# Side-chain swaps in a nanobody against the thioesterase YigI

Target, the medium/long-chain acyl-CoA thioesterase YigI from Mycobacterium: MATLGAELRSIQPGLAEVEVPFLPGLSQQDGFFHAGVTIAILDTACGYAALTLMAHGSRVLTVELKVNLLAPAVGDRLRAHGEVLRPGRNLTVCRGDAYVVNGDDEKRVATILTTMTAVAAQDPTPTDLT

Starting nanobody: EVQLQESGGGLVQAGGSLRLSCAASGRTLSINVMGWFRQAPGKEREFVAEIMLGIGNTYYADSVKGRFTISRDNAKNTVYLQMNSLKPEDTAVYYCAARDLMSQQPAYWGQGTQVTVSS

Computed backbone of the complex, before any changes:
Amino acid sequence: MATLGAELRSIQPGLAEVEVPFLPGLSQQDGFFHAGVTIAILDTACGYAALTLMAHGSRVLTVELKVNLLAPAVGDRLRAHGEVLRPGRNLTVCRGDAYVVNGDDEKRVATILTTMTAVAAQDPTPTDLT
Amino acid sequence: EVQLQESGGGLVQAGGSLRLSCAASGRTLSINVMGWFRQAPGKEREFVAEIMLGIGNTYYADSVKGRFTISRDNAKNTVYLQMNSLKPEDTAVYYCAARDLMSQQPAYWGQGTQVTVSS
């Protein structure tokens, strides 16, 4: 999150919105956001959404995800919306959409379907990254 | 960088009350959970309470449930810990802490404020 300069814009039970402004390090030479940035912000938005419904002290890990890149990501800001579709005992299923924002215009540029799991804070796993 | 400033600590008799405050300043957009930890002499720092700033959900250590209440004033970037029915075992340095919801550990800590509960 901090590495991308991403900010949590809103959060509700099972819902989250994350945004990152355009920065040269996040884009290709033609002003497009790198696909990796779009994927990361989508995964992050779904992670926040999932955490709102997980037990206190949980960490979220992504088990699998599929992203479809629908259009070139050209704009001033990249915004991702994540939503829990199915909160489960073992697995949480989320979906999300990413938009580029350019002035008053928004255009959907990607969508995600992801499966996540909750890990307790004392898990001995050596990495917290997904 | 975020700076956290605690206030409200002091000496109080058992059964009494205190209210701690923690004001956040600096780049506060990177934090969305604020709370309190405490450390008694010779013991490890322990969790007391925290609040999700955006949603308002609160969480408490079992040892303080029913006696302590955490609250927030988002306009002032401030959280409060109302401590009622204080016991000598609540004596500790109380630290304000702030984190992102995705992070298990606080990224920012206050300097601490002493709470001493006499019998």

The site centred on a target helix bearing T44, G47, Y48, L51 and T52, the following loop with H56 and S58, and strands carrying L8, I11, R59 and V60. No assay was performed, and all structures and binding outcomes were computed. Numbering ran sequentially along each chain, not by an antibody scheme.

In the nanobody's CDR3, L101 and M102 lay against the target helix, while D100 hydrogen-bonded to target Y48 and Q104 to the backbone of target S58. Framework F47 and CDR2 residues E50 and Y59 surrounded target H56. I55 in CDR2 met target I11, and L29 in CDR1 met target E7. Each step made swaps in the template, the best nanobody up to that point.

## Step 1: Y59→Q/Q104→I

Per the model, binding after Y59→Q/Q104→I moved sharply downward relative to the template. Y59 had rested against target H56, and Q104 had engaged target S58 and R59. The variant could not be placed reliably. Losing either the aromatic ring or the hydrogen-bonding amide might have been responsible.

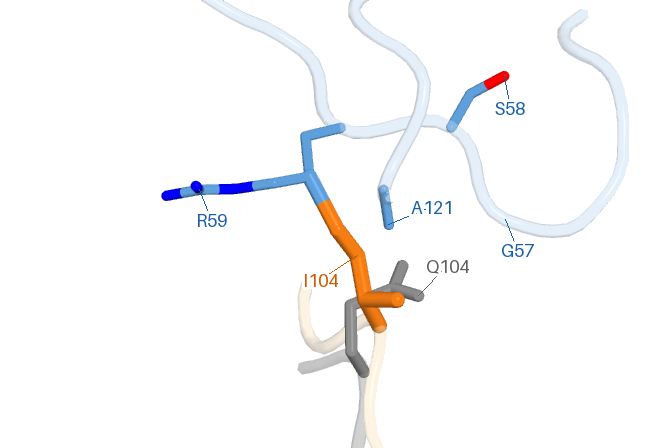
Q104→I, with the old side chain gray, the new one orange, and target G57, S58, R59 and A121 blue. These views use one predicted model apiece and draw its polar contacts as dashes; the text counts only contacts that most of the models share.

## Step 2: Y59→S

When Y59→S was introduced alone, the predicted complex was much weaker, and its geometry was uncertain. Serine kept a hydroxyl but lacked the ring that had covered target H56, suggesting that this CDR2 position depended on tyrosine's reach and flat surface.

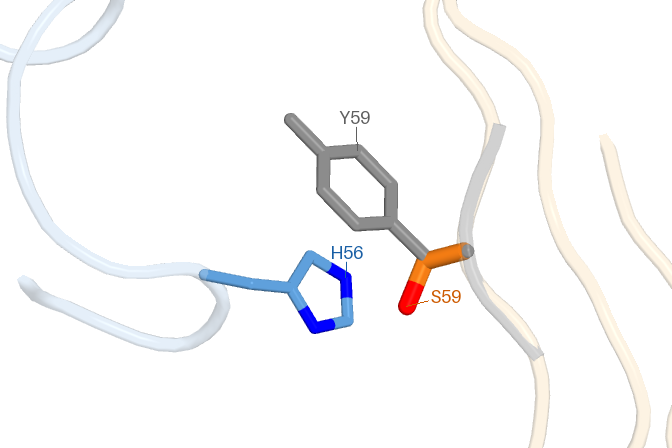
Y59→S beside target H56, overlaid on the earlier design's pose.

## Step 3: N32→D/Y59→W

Versus the template, N32→D/Y59→W was predicted to be by far the weaker binder. N32 in CDR1 had only grazed target L8 and Y48, and no dependable new contacts emerged. The added negative charge may have been unwelcome there, or tryptophan too bulky beside target H56.

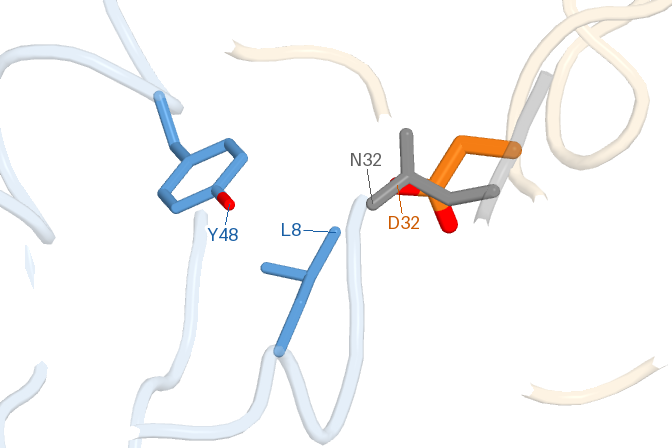
N32→D near target L8 and Y48.

## Step 4: M52→I/G54→Q

The M52→I/G54→Q variant's predicted affinity increased, and it became the template. In CDR2, G54 had scarcely reached target I11, whereas Q54 packed against it, and neighbouring I55 gained a contact with target T52. Binder position 52 made no consistent contact before or after. Fuller coverage of the target surface plausibly helped, although neither swap was tested alone.

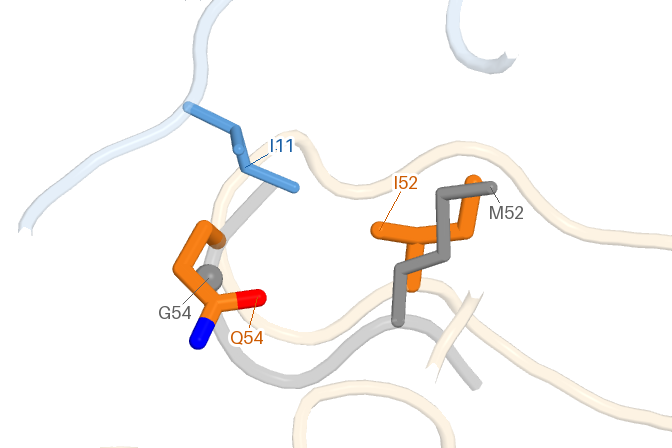
G54→Q and M52→I, with target I11.

## Step 5: Q54→I/M102→I

In mutant Q54→I/M102→I, computed binding was greatly diminished. Q54 had contacted target I11, and M102 had lain across target G47, Y48, L51 and V60. No trustworthy arrangement remained. Branched isoleucine may have fitted the surface over the target glycine less well than flexible methionine, but the loss of Q54 could also have mattered.

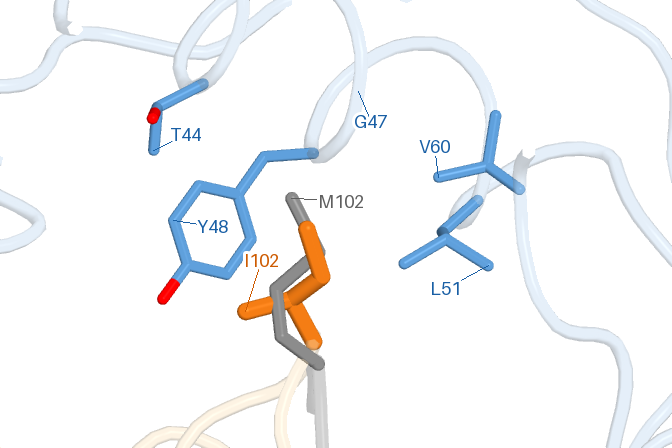
M102→I among target T44, G47, Y48, L51 and V60.

## Step 6: L53→T

As a variant of the template, L53→T was a stronger binder in the model and was carried forward. Neither residue touched the target consistently, but adjacent Q54 gained a hydrogen bond to the backbone of target I11. The smaller, polar threonine probably acted indirectly, by adjusting how CDR2 sat.

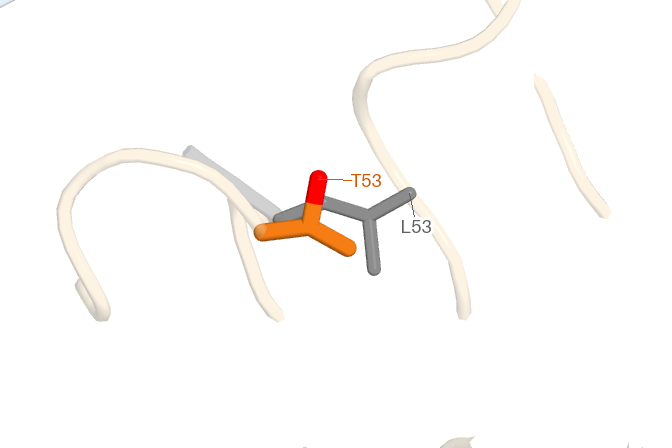
L53→T, with no target residue close enough to draw.

## Step 7: N32→F/Y59→H

Modelled binding after N32→F/Y59→H fell far below the template's. F32 packed against target L8, as N32 by then did, and H59 still met target H56. The contacts therefore did not explain the loss.

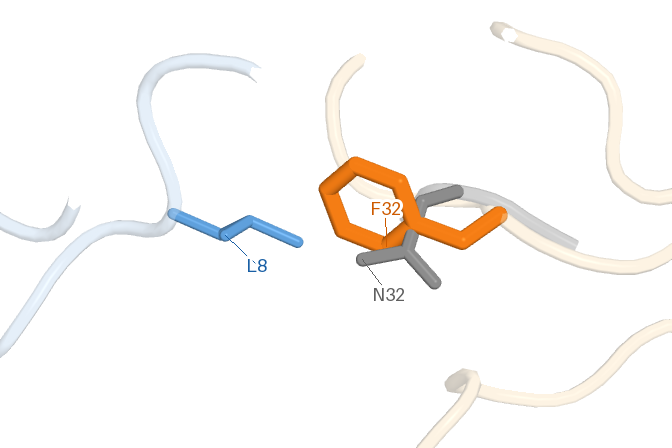
N32→F beside target L8.

## Step 8: L29→E/I55→R/D100→E

With L29→E/I55→R/D100→E introduced, the predicted complex was far weaker and poorly defined. L29 had been peripheral, but I55 had nestled against target I11, Q12 and T52, and D100 had bonded to target Y48. Arginine may have been ill suited to that uncharged patch, and the longer E100 may have misplaced its carboxylate.

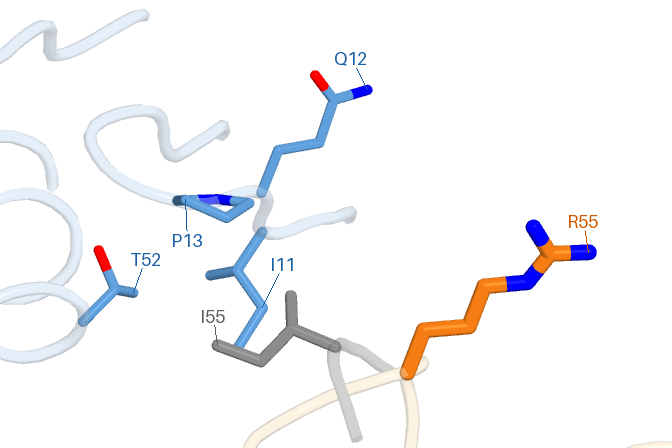
I55→R overlaid on the earlier design's pose, with target I11, Q12, P13 and T52.

## Step 9: Y59→F/M102→I

Against the template, Y59→F/M102→I was expected to be much the weaker binder. The swaps removed a hydroxyl near target H56 and put a branched side chain where methionine had met the target helix, leaving no reliable placement. M102→I had now featured in two large losses, so the hydroxyl's own importance remained unresolved.

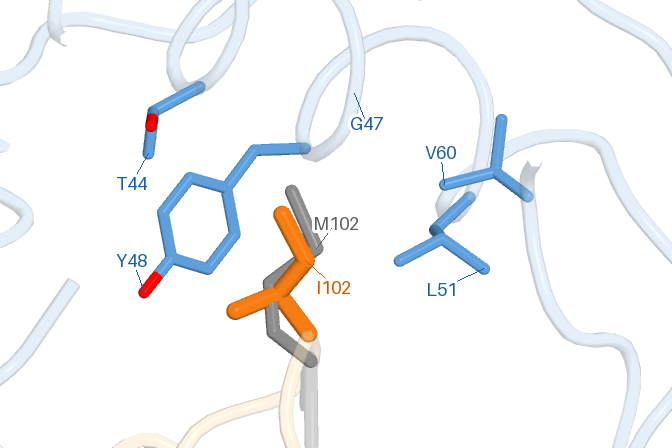
M102→I with target T44, G47, Y48, L51 and V60.

## Step 10: I55→W/Q104→N

The I55→W/Q104→N variant's computed affinity decreased. W55 kept target I11 and T52 and exchanged target Q12 for P13. The shorter N104 touched target R59 and A121 but lacked the bond to target S58. The nanobody also shifted, and its Q54 left target I11 to bond with the backbone of target L8. Tryptophan's bulk or asparagine's limited reach could have driven this rearrangement.

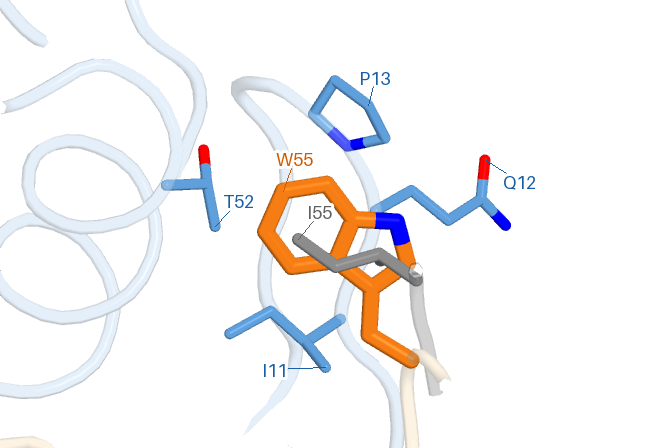
I55→W with target I11, Q12, P13 and T52.

## Step 11: I31→V

In mutant I31→V, predicted binding was essentially preserved, and the template stayed unchanged. This CDR1 position had no lasting target contact with either side chain, consistent with little effect from trimming one carbon.

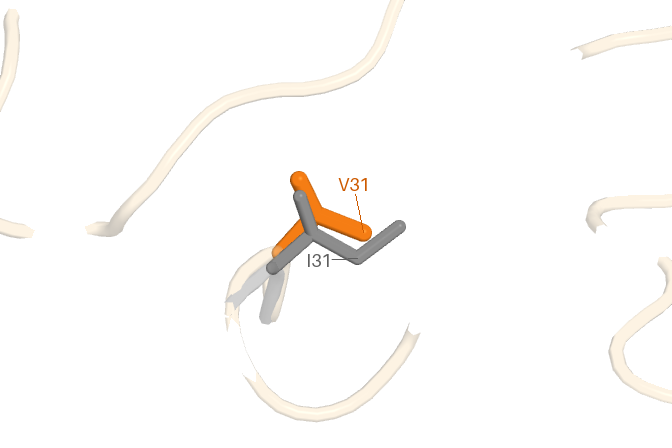
I31→V, with no target residue within drawing range.

## Step 12: Y59→H/R99→L/Q105→E

Y59→H/R99→L/Q105→E was modelled as a far weaker binder than the template, with no settled orientation. In CDR3, R99 had only brushed target H56, and Q105 target T125 and T127. Replacing Y59 again disturbed a firmer contact with target H56, though the more negative CDR3 may have contributed.

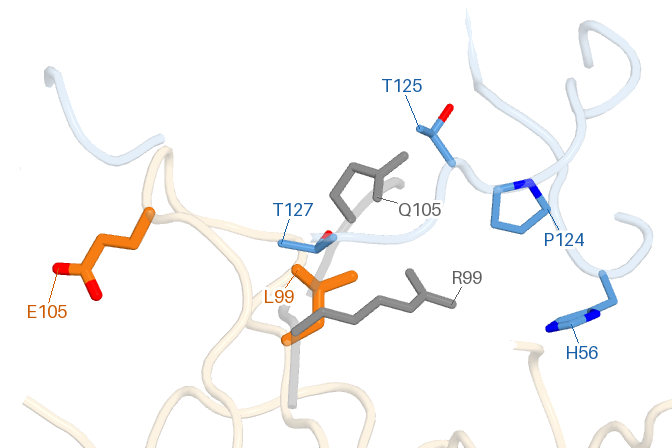
R99→L and Q105→E overlaid on the earlier design's pose, with target H56, P124, T125 and T127.

## Step 13: E50→H/Q105→R

Per the model, binding after E50→H/Q105→R dropped steeply. E50 had both hydrogen-bonded to and leaned on target H56, whereas Q105 had been marginal. The new contacts could not be established, but removing a carboxylate well suited to pairing with histidine seemed the likelier cause.

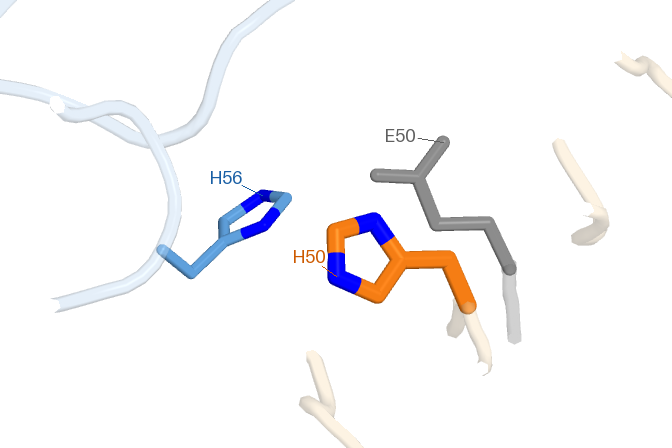
E50→H beside target H56.

## Step 14: L29→S/I31→V/N57→K

When L29→S/I31→V/N57→K was introduced, the predicted complex was tighter, and all three swaps entered the template. In CDR2, N57 had hardly touched target T52, while the longer K57 donated a hydrogen bond to its backbone. Lysine often suits the exposed carbonyls near a helix end. S29 and V31 made no persistent contacts, and I31→V alone had been neutral. The new bond was thus a plausible explanation, although L29→S could have helped.

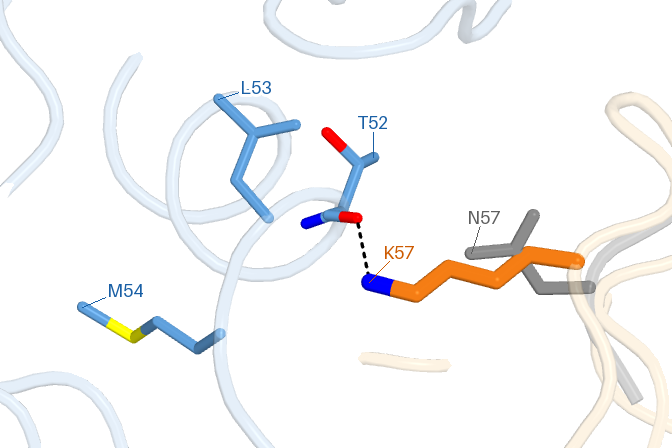
N57→K with target T52, L53 and M54.

## Step 15: N32→H/Y59→H/L101→A

Versus the new template, N32→H/Y59→H/L101→A was predicted to bind much more weakly, and its position was unresolved. L101 had covered target Y48 and L51, a hydrophobic surface that alanine was probably too short to fill. The other swaps altered the partners of target L8 and H56, so no single cause could be assigned.

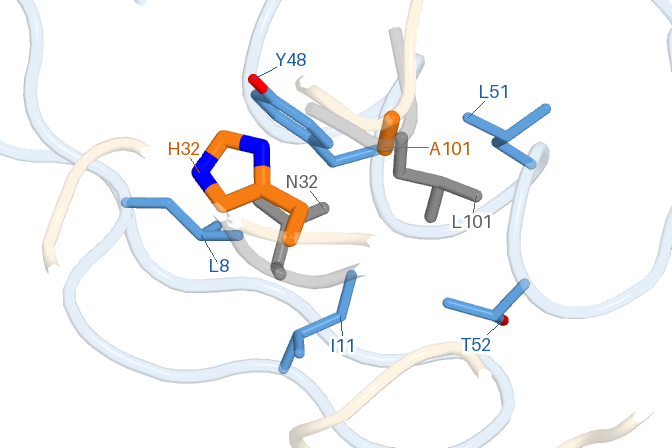
L101→A and N32→H with target L8, I11, Y48, L51 and T52.

## Step 16: E50→T/D100→M/Q104→Y

The E50→T/D100→M/Q104→Y variant's modelled affinity decreased greatly, and no credible docking emerged. The original side chains had hydrogen-bonded to target H56, Y48 and the S58 backbone, respectively. Replacing them together probably removed much of the polar pairing that oriented the nanobody.

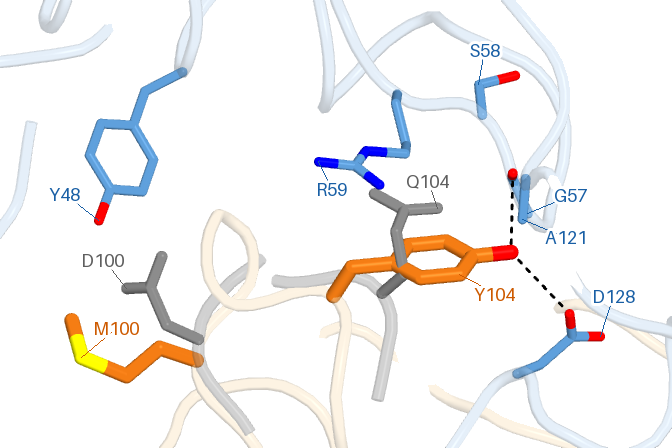
Q104→Y and D100→M with target Y48, G57, S58 and R59.

## Step 17: Y59→V/D100→E/L101→D

In mutant Y59→V/D100→E/L101→D, predicted binding was severely diminished, leaving the interface undefined. The swaps removed the ring beside target H56, lengthened the acid at target Y48, and put a charge where leucine had met target Y48 and L51. Burying aspartate against nonpolar groups is generally costly, but any of the three could have hurt.

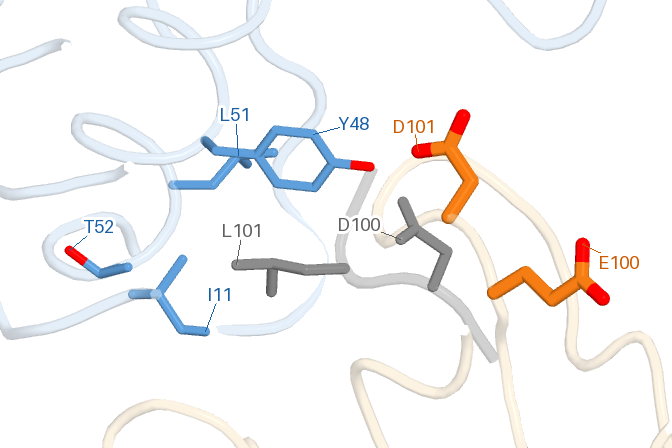
L101→D and D100→E overlaid on the earlier design's pose, with target I11, Y48, L51 and T52.

## Step 18: E50→L/Q54→N

As a variant of the template, E50→L/Q54→N was a far weaker binder in the model, which found no convincing fit. Leucine could not reproduce the side-chain hydrogen bond from E50 to target H56, and asparagine may have been too short to reach the backbone of target I11.

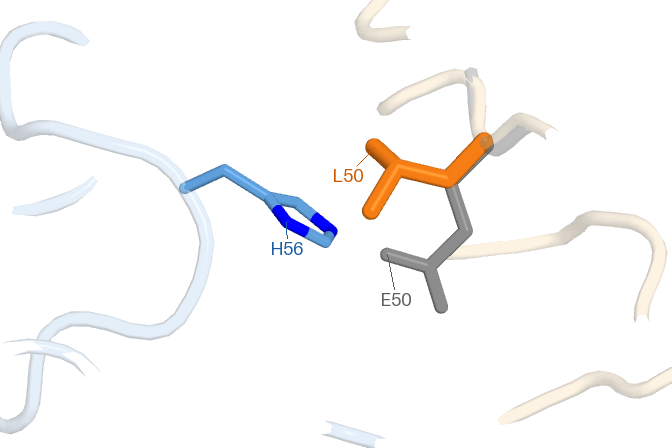
E50→L beside target H56, overlaid on the earlier design's pose.

## The resulting design: L29→S/I31→V/M52→I/L53→T/G54→Q/N57→K

The best design came from step 14 and included the swaps of steps 4 and 6. It was predicted to bind far better than the starting nanobody, through a confidently modelled interface.

Final nanobody: EVQLQESGGGLVQAGGSLRLSCAASGRTSSVNVMGWFRQAPGKEREFVAEIITQIGKTYYADSVKGRFTISRDNAKNTVYLQMNSLKPEDTAVYYCAARDLMSQQPAYWGQGTQVTVSS

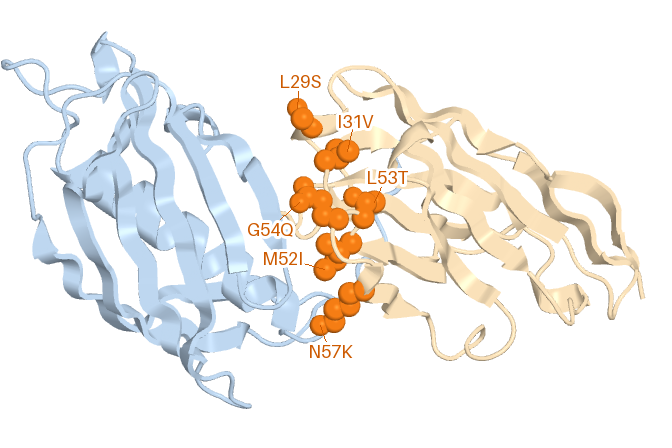
The final complex, with the target pale blue, the nanobody pale orange and the side chains that differ from the start as orange spheres.

## What the predictions favored

Around target H56, the predictions favored keeping the nanobody's aromatic F47, acidic E50 and tyrosine at 59. Along the target helix, they favored a short acid at binder position 100 for target Y48, hydrophobic leucine at 101 and flexible methionine at 102. Glutamine at binder position 104 supplied the reach to bond with the target S58 backbone. Among these, only Y59 was swapped alone, and F47 was never varied.

Every predicted gain involved CDR2. The favored nanobody had glutamine at 54 for the target I11 backbone, apparently supported by threonine at 53, compact hydrophobic isoleucine at 55, and lysine at 57 for the target T52 backbone.

The predictions disfavored every variant that replaced Y59, even with another ring, or that altered E50, D100 or Q104. They also weighed against combinations placing bulk or charge at binder position 55, a small or acidic residue at 101, or branched isoleucine at 102.